# A nanobody against a CinA family protein

The surface covered by this nanobody lay where helices run beside a stretch of β-strand on a CinA family protein from Actinomycetes. The target sequence may represent just one domain of that protein. All structures and binding outcomes here came from a prediction model, and none was measured in the laboratory.

Target: MTQAAELVAALRQCGLTVAVAESLTGGLLASAFVDVPGASEVFAGGIVAYQTAHKIRQLGVPAEVIERHSVVDARVAVHMALGVRERFGTDIGLSTTGVAGPDAVGDHPVGTVFVGISAHDVTRALPLQLSGSRHAIRIETVDAALSGLVAILGEQI

Starting nanobody: QVQLVESGGGLVQAGGSLRLSCAASGFKSSTDDFHWYRQAPGKEREWVAAIEGEEEDTHYADSVKGRFTISRDNAKNTVYLQMNSLKPEDTAVYYCNVFAADKRGFFYFYWGQGTQVTVSS

This is the structural model for those sequences.
Amino acid sequence: MTQAAELVAALRQCGLTVAVAESLTGGLLASAFVDVPGASEVFAGGIVAYQTAHKIRQLGVPAEVIERHSVVDARVAVHMALGVRERFGTDIGLSTTGVAGPDAVGDHPVGTVFVGISAHDVTRALPLQLSGSRHAIRIETVDAALSGLVAILGEQI
Amino acid sequence: QVQLVESGGGLVQAGGSLRLSCAASGFKSSTDDFHWYRQAPGKEREWVAAIEGEEEDTHYADSVKGRFTISRDNAKNTVYLQMNSLKPEDTAVYYCNVFAADKRGFFYFYWGQGTQVTVSS
């Protein structure tokens, strides 16, 4: 049983729904949910907000936050997660942003990643420092987002 | 056990003023970022203002620049939003928000419950 299948089962058991906002993962996170038969009961959809303008326009990330902190920042990840949650009307929003490489972005080295998770009255970002190829970083980000949400569901908050 | 409690909302005529307060407890740092957001009925939540870091750098949405002022009192752990020249389109529930890191290095948004501001024409 895959990590995604375990997460879908947990969400179904809890009666919770999720939407995703993706930058560096480019649709891989959404695909991980869709790979699970029956995912439509819990997975509402998502937005690939790859360009900066679409993080602002589609997800409501404040332009001033991006201007002050860049798109590679915990604040952007939390705003993306909150925005997609609100946009889709789901219980949970899950987001990814970061540097897959091969080049750094500003002062942020390759592998700098933030996963945003918005659930209940708490929105958080998990900072990651990943290594490997562009594709390996994107895959590891998906794994971290799924495992991060599983961990959140196991907490009493 | 972070808590944010907003107060100071109410009914006011257009052109009037209100001062919102956000009292914070349960977290440690004067370097945290505080924000005000608002949400009108049937609309998405909108960012309004921020006060960031120890330098207390302030930032405003274009729709409120020159009319609203954010400030903080670190001794009282309270953030304020002074709202002048209020317009009917400022009618919304106003939410205080803090962005803070915990000891594990995770970053959190914490939200208050909101306070209603109604501006009558």

Residues are numbered sequentially along each chain, with no antibody numbering scheme. The target's helical side presented E64, R68, H69, A74, R75, V78, H79 and L82, and its strand ran from V122 to P127. In the starting model, the nanobody's CDR1, CDR2 and framework faced the helical side, while CDR3 reached both helix and strand.

Every step mutated the nanobody and was compared with the current lead, the best design up to that point.

## Step 1: E52N+Y108D

The calculation disfavored E52N+Y108D, and the starting design remained the current lead. In CDR2, E52 had formed a salt bridge with target R68 and a hydrogen bond to H69. In CDR3, Y108 had rested against V122 and R124 of the target strand.

The mutant could not be placed reliably on the target. Losing the charge at 52 or the aromatic surface at 108 might have been responsible, but this step could not separate them.

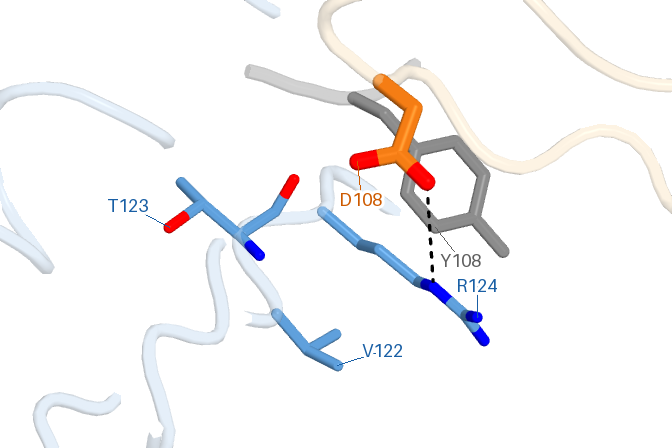
Y108D beside target V122, T123 and R124, with the old side chain in gray, the new one in orange and target residues in blue. Here and below, any dashes link polar atoms that lie close in one sampled model; the description keeps to bonds found in a majority of the models.

## Step 2: F99Y

Predicted binding was reduced by F99Y, which was set aside. The CDR3 residue F99 had lain against target A74, R75 and V78. Tyrosine adds only a hydroxyl, yet the model no longer settled on a dependable binding arrangement. A polar group can be costly if it is buried without a partner, though there were no trustworthy contacts to confirm that here.

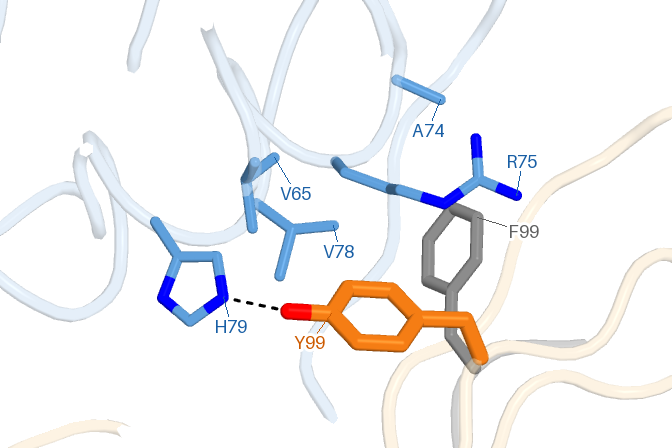
F99Y with target V65, A74, R75, V78 and H79.

## Step 3: D33E+F99Y

D33E+F99Y improved predicted binding and became the current lead. In CDR1, the longer E33 preserved the salt bridge that D33 had made with target R75. Y99 stayed against R75, gave up the contacts of F99 with A74 and V78, and formed a hydrogen bond to H79. Elsewhere, E52 lost its hydrogen bond to target H69, and F107 lost contact with P127.

Since F99Y alone had been disfavored, D33E made the difference between these two steps. Its extra reach may have maintained the salt bridge while letting the tyrosine hydroxyl find a partner. D33E was never tested alone, so the gain could only be assigned to the pair.

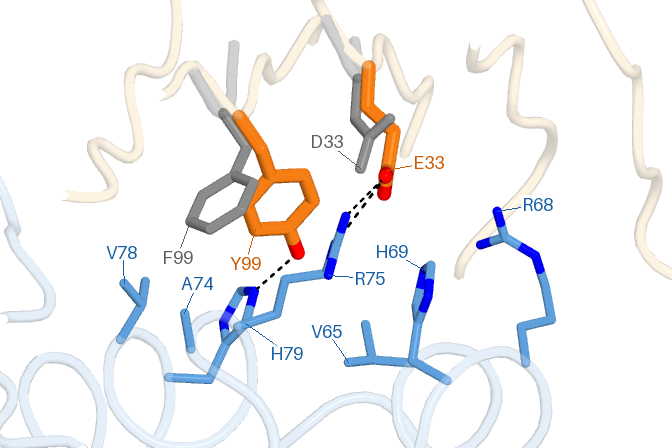
D33E+F99Y among target V65, R68, H69, A74, R75, V78 and H79.

## Step 4: F109M

The calculation strongly favored F109M, and it was carried forward. F109, in CDR3, had sat between helix and strand, touching target V78, H79 and T123 and making a backbone hydrogen bond with T123. Methionine retained all of this and also reached L82.

A flexible hydrophobic chain probably fitted this groove better than a rigid ring. The gain came even though nanobody F106 lost contact with target L126, and Y110 with V122.

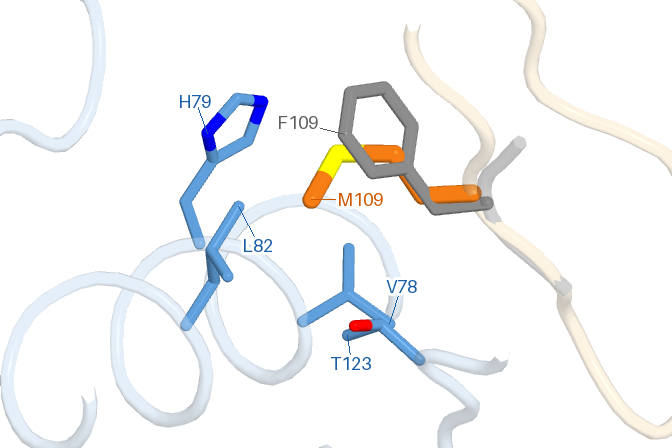
F109M next to target V78, H79, L82 and T123.

## Step 5: M109S

With M109S, predicted binding was sharply reduced, so methionine stayed. M109 had nestled against target V78, H79, L82 and T123, whereas the serine variant gave no reliable complex. Serine is short and polar, and it presumably left this largely hydrophobic groove unfilled.

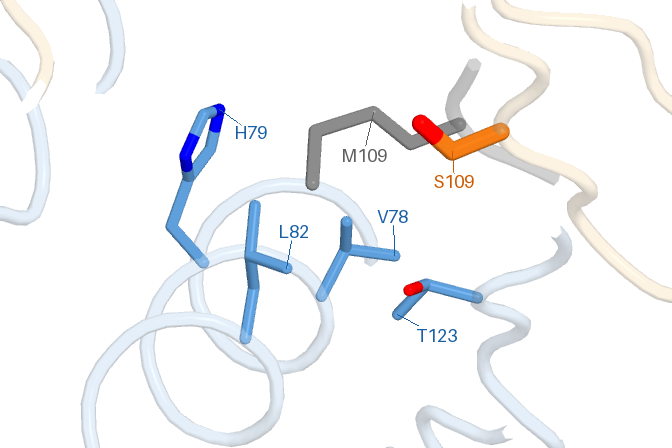
M109S at target V78, H79, L82 and T123.

## Step 6: E52S

E52S left predicted binding essentially unchanged and was not adopted. The salt bridge from E52 to target R68 gave way to a glancing contact from serine. The charge pair apparently contributed little, perhaps because water competes well for charged groups near the edge of an interface.

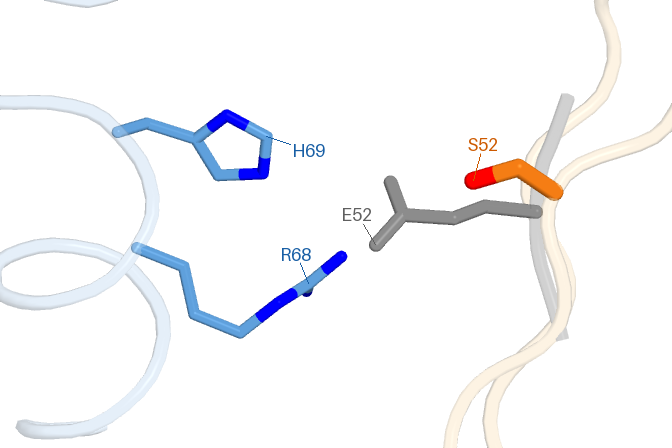
E52S near target R68 and H69.

## Step 7: E52N

The calculation was about neutral on E52N, and the current lead kept E52. Asparagine lost the salt bridge to target R68 and made no persistent contact in its place, again suggesting that the bridge was dispensable. This cast suspicion on Y108D in step 1, although that step had used a different background, in which E52 also bonded to H69.

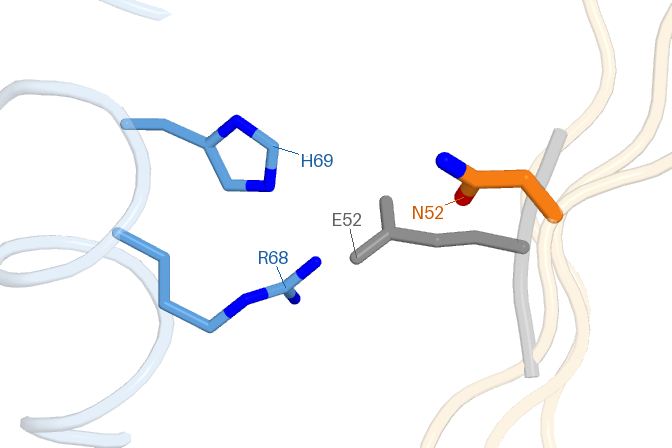
E52N alongside target R68 and H69.

## Step 8: F107I

Predicted binding barely moved with F107I, and the mutation was dropped. In CDR3, F107 had touched target A74 and R75 while its backbone hydrogen-bonded to A125. Isoleucine held on to A74 and the backbone bond but no longer met R75. Nanobody F106 regained target L126, and M109 lost its packing against T123. An aromatic ring therefore seemed unnecessary at 107.

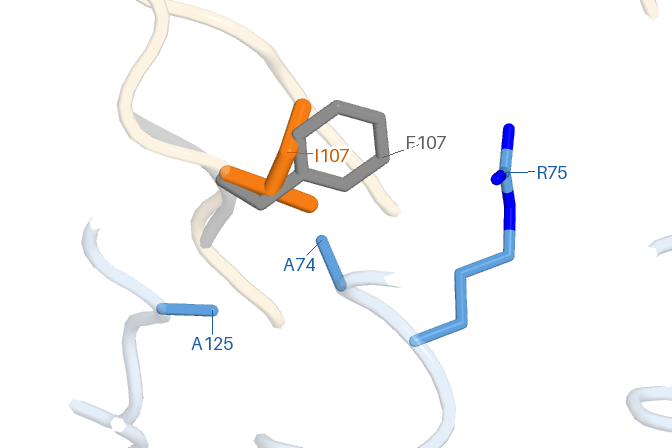
F107I with target A74, R75 and A125.

## Step 9: Y99A

Y99A was heavily disfavored by the calculation and went no further. Y99 had lain against target R75 and H79 and hydrogen-bonded to H79, but alanine had no lasting contact with the target. M109 also lost its hold on L82.

In the framework, Y37 picked up packing and a hydrogen bond with target H79, and R45 formed a salt bridge with target E86. These additions evidently could not replace a large side chain in the middle of the interface.

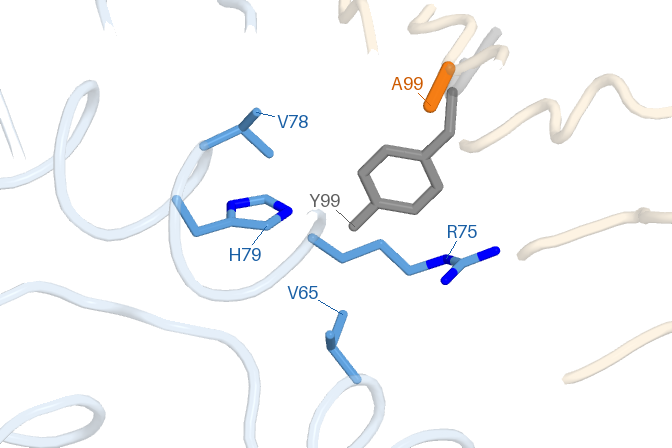
Y99A facing target V65, R75, V78 and H79.

## Step 10: F107L

Predicted binding improved with F107L, which joined the current lead. Leucine retained the contacts of phenylalanine with target A74 and R75, along with the backbone hydrogen bond to A125. As with isoleucine, F106 regained target L126 and M109 lost its packing against T123.

The visible difference from isoleucine was that leucine still reached R75. Branching farther from the backbone may have suited this spot, but the contacts did not clearly explain the advantage over phenylalanine.

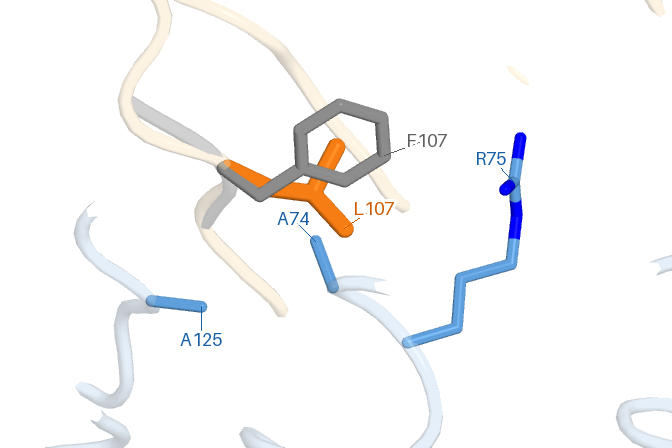
F107L beside target A74, R75 and A125.

## Step 11: Y99D

Y99D reduced predicted binding, and tyrosine was retained. Aspartate formed a salt bridge with target R75 but gave up the packing of the ring and the hydrogen bond to H79. New polar contacts linked nanobody E33 to target H69, R45 to E86 and W47 to E64. Even so, charge complementarity appeared to be a poor substitute for a ring lying across R75 and H79.

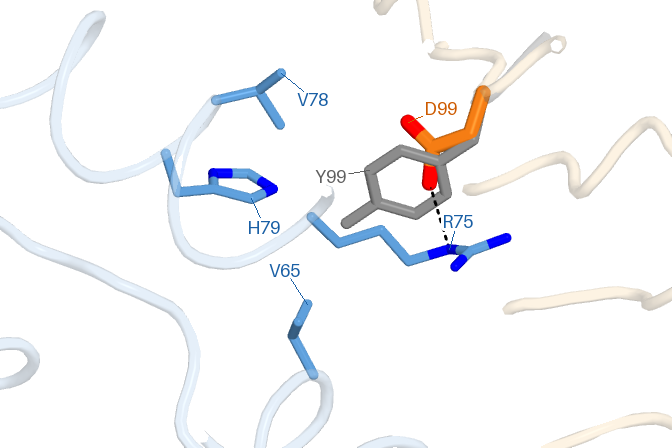
Y99D with target V65, R75, V78 and H79.

## Step 12: E52W+F106I

E52W+F106I made little difference to predicted binding, and neither mutation was kept. Tryptophan leaned against target R68 in place of the salt bridge. In CDR3, F106 had covered target L126 and P127, while isoleucine touched R124 and L126. E33 also gained a hydrogen bond to target H69. Both positions seemed tolerant, although opposing effects could have cancelled.

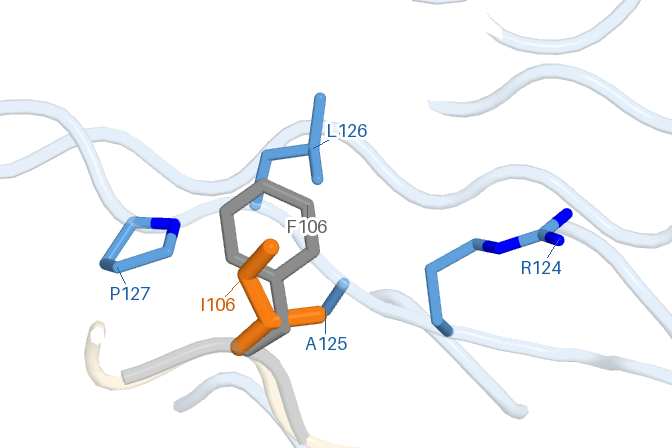
F106I along target R124, A125, L126 and P127.

## Step 13: F106Y+M109S

Predicted binding fell steeply with F106Y+M109S, so the current lead stood. Y106 covered target L126 and P127 just as phenylalanine had. S109 kept the backbone hydrogen bond with T123 and touched V78 and T123, but it fell short of H79 and L82. Y99 also stopped packing against H79.

New contacts from Y110 to target V122 and from W111 to L82 did not compensate. Given step 5, the serine was the likelier cause, which suggested that the backbone bond needed a filled groove beside it.

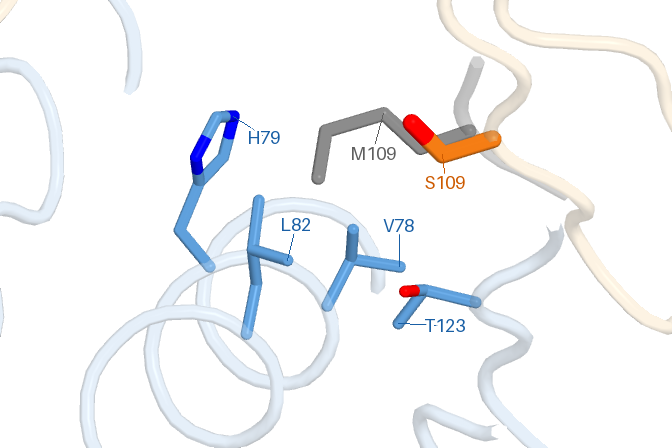
M109S among target V78, H79, L82 and T123.

## Step 14: E33L

The calculation strongly disfavored E33L, and it was discarded. In the current lead, E33 formed salt bridges with both R68 and R75 of the target. Leucine lost these and only grazed H69, while W111 gained contact with target L82. Leucine is close to glutamate in size, so the likely problem was leaving the arginines without their shared negative partner.

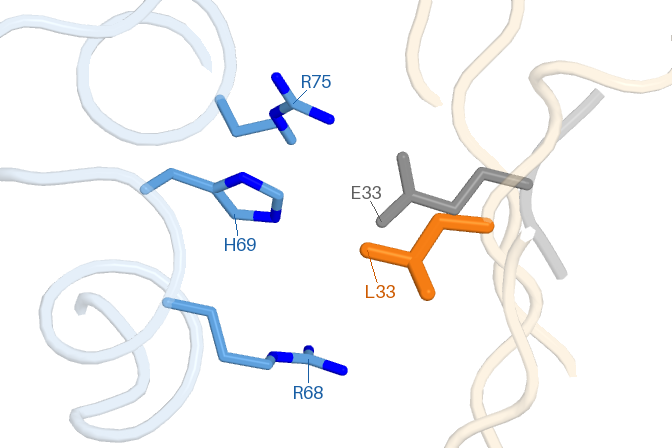
E33L near target R68, H69 and R75.

## Step 15: Y99Q

Y99Q was disfavored by the calculation, leaving Y99 in place. Glutamine can form hydrogen bonds, but here it only brushed target R75 and H79, and E33 lost its salt bridge to R68. Y37 gained a hydrogen bond to target H79, R45 paired with E86, and L107 reached V78. A flexible amide apparently could not stand in for the broad face of tyrosine.

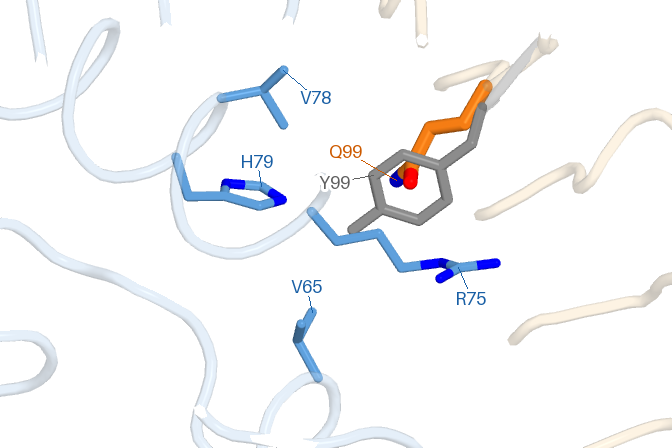
Y99Q next to target V65, R75, V78 and H79.

## Step 16: F106Y

Taken alone, F106Y left predicted binding about where it was, and F106 stayed. Both rings lay on target L126 and P127, and the hydroxyl added no contact. Because the background matched that of step 13, this result pointed to M109S as the source of that large loss.

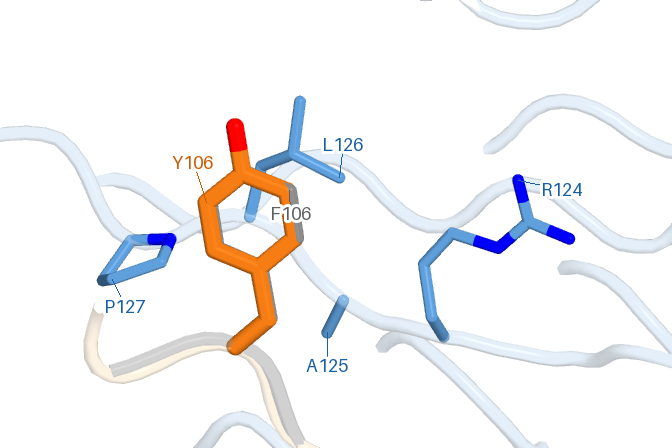
F106Y over target R124, A125, L126 and P127.

## Step 17: F106L

The calculation showed no real preference for or against F106L, which was not taken forward. Leucine kept the contact with target L126 and lost the one with P127. Every residue tried at 106 reached L126, so modest hydrophobic cover there may have been sufficient.

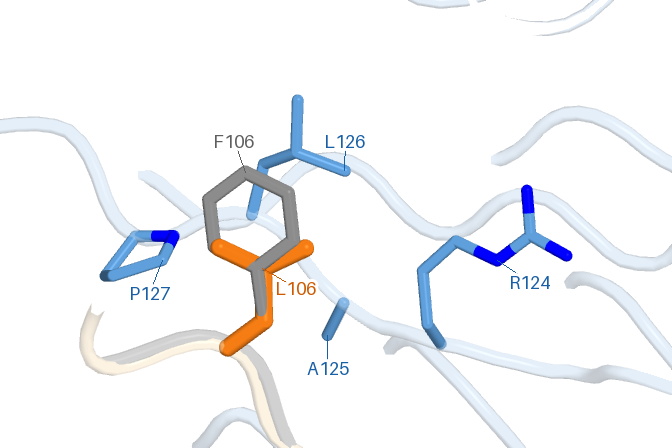
F106L beside target R124, A125, L126 and P127.

## Step 18: Y99E

Y99E greatly reduced predicted binding, and the current lead was retained. Glutamate lay against target R75 and formed a salt bridge with it, but lost H79 entirely. Nanobody R45 paired with target E86, M109 packed against T123 and Y110 touched V122, without offsetting the loss.

As with aspartate, an acid at 99 may have competed with E33 for R75 while leaving the space of the ring unfilled. The contacts did not show why glutamate fared worse than aspartate.

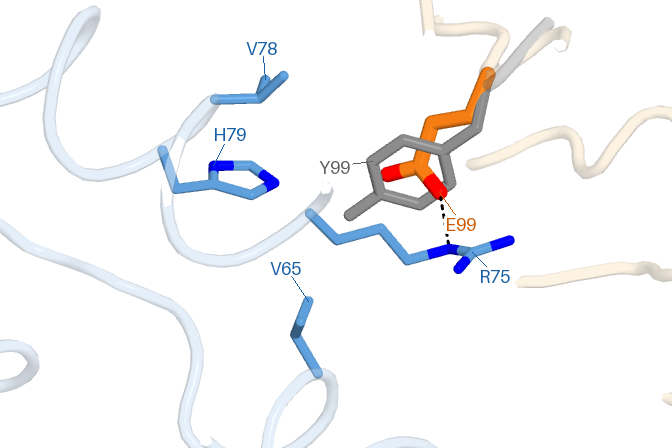
Y99E facing target V65, R75, V78 and H79.

## The final design

The best design overall came from step 10 and carried D33E+F99Y+F107L+F109M. Its predicted binding was far better than that of the starting nanobody, and its interface was modelled with confidence.

Final nanobody: QVQLVESGGGLVQAGGSLRLSCAASGFKSSTDEFHWYRQAPGKEREWVAAIEGEEEDTHYADSVKGRFTISRDNAKNTVYLQMNSLKPEDTAVYYCNVYAADKRGFLYMYWGQGTQVTVSS

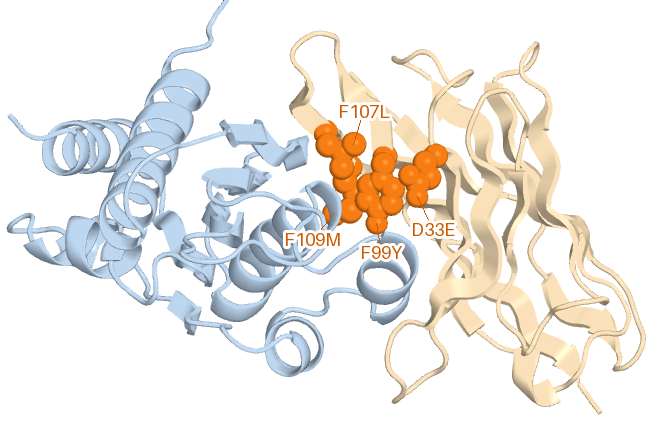
The whole final complex, with the target in pale blue, the nanobody in pale orange and the side chains that differ from the start as orange spheres.

## What the predictions favored on this target

Nanobody positions 33, 99 and 109 carried the predicted interface. The calculation favored a glutamate at 33, reaching target R68 and R75. Alongside that glutamate, it favored tyrosine at 99, lying across R75 and H79 and hydrogen-bonding to H79. At 109, it preferred the flexible, hydrophobic methionine against target V78, H79 and L82.

CDR3 also paired with the target strand through backbone hydrogen bonds from 107 to A125 and from 109 to T123. Leucine was the preferred side chain at 107, against A74 and R75. Position 106 accepted aromatic or aliphatic cover of target L126, and 52 tolerated losing its charge. Y108 may have mattered, but it was never mutated alone.

The predictions argued against serine at 109, a hydrophobic replacement for the acid at 33, and alanine, glutamine or an acid in place of the ring at 99. Extra salt bridges and hydrogen bonds did not rescue predicted binding once that central packing was lost.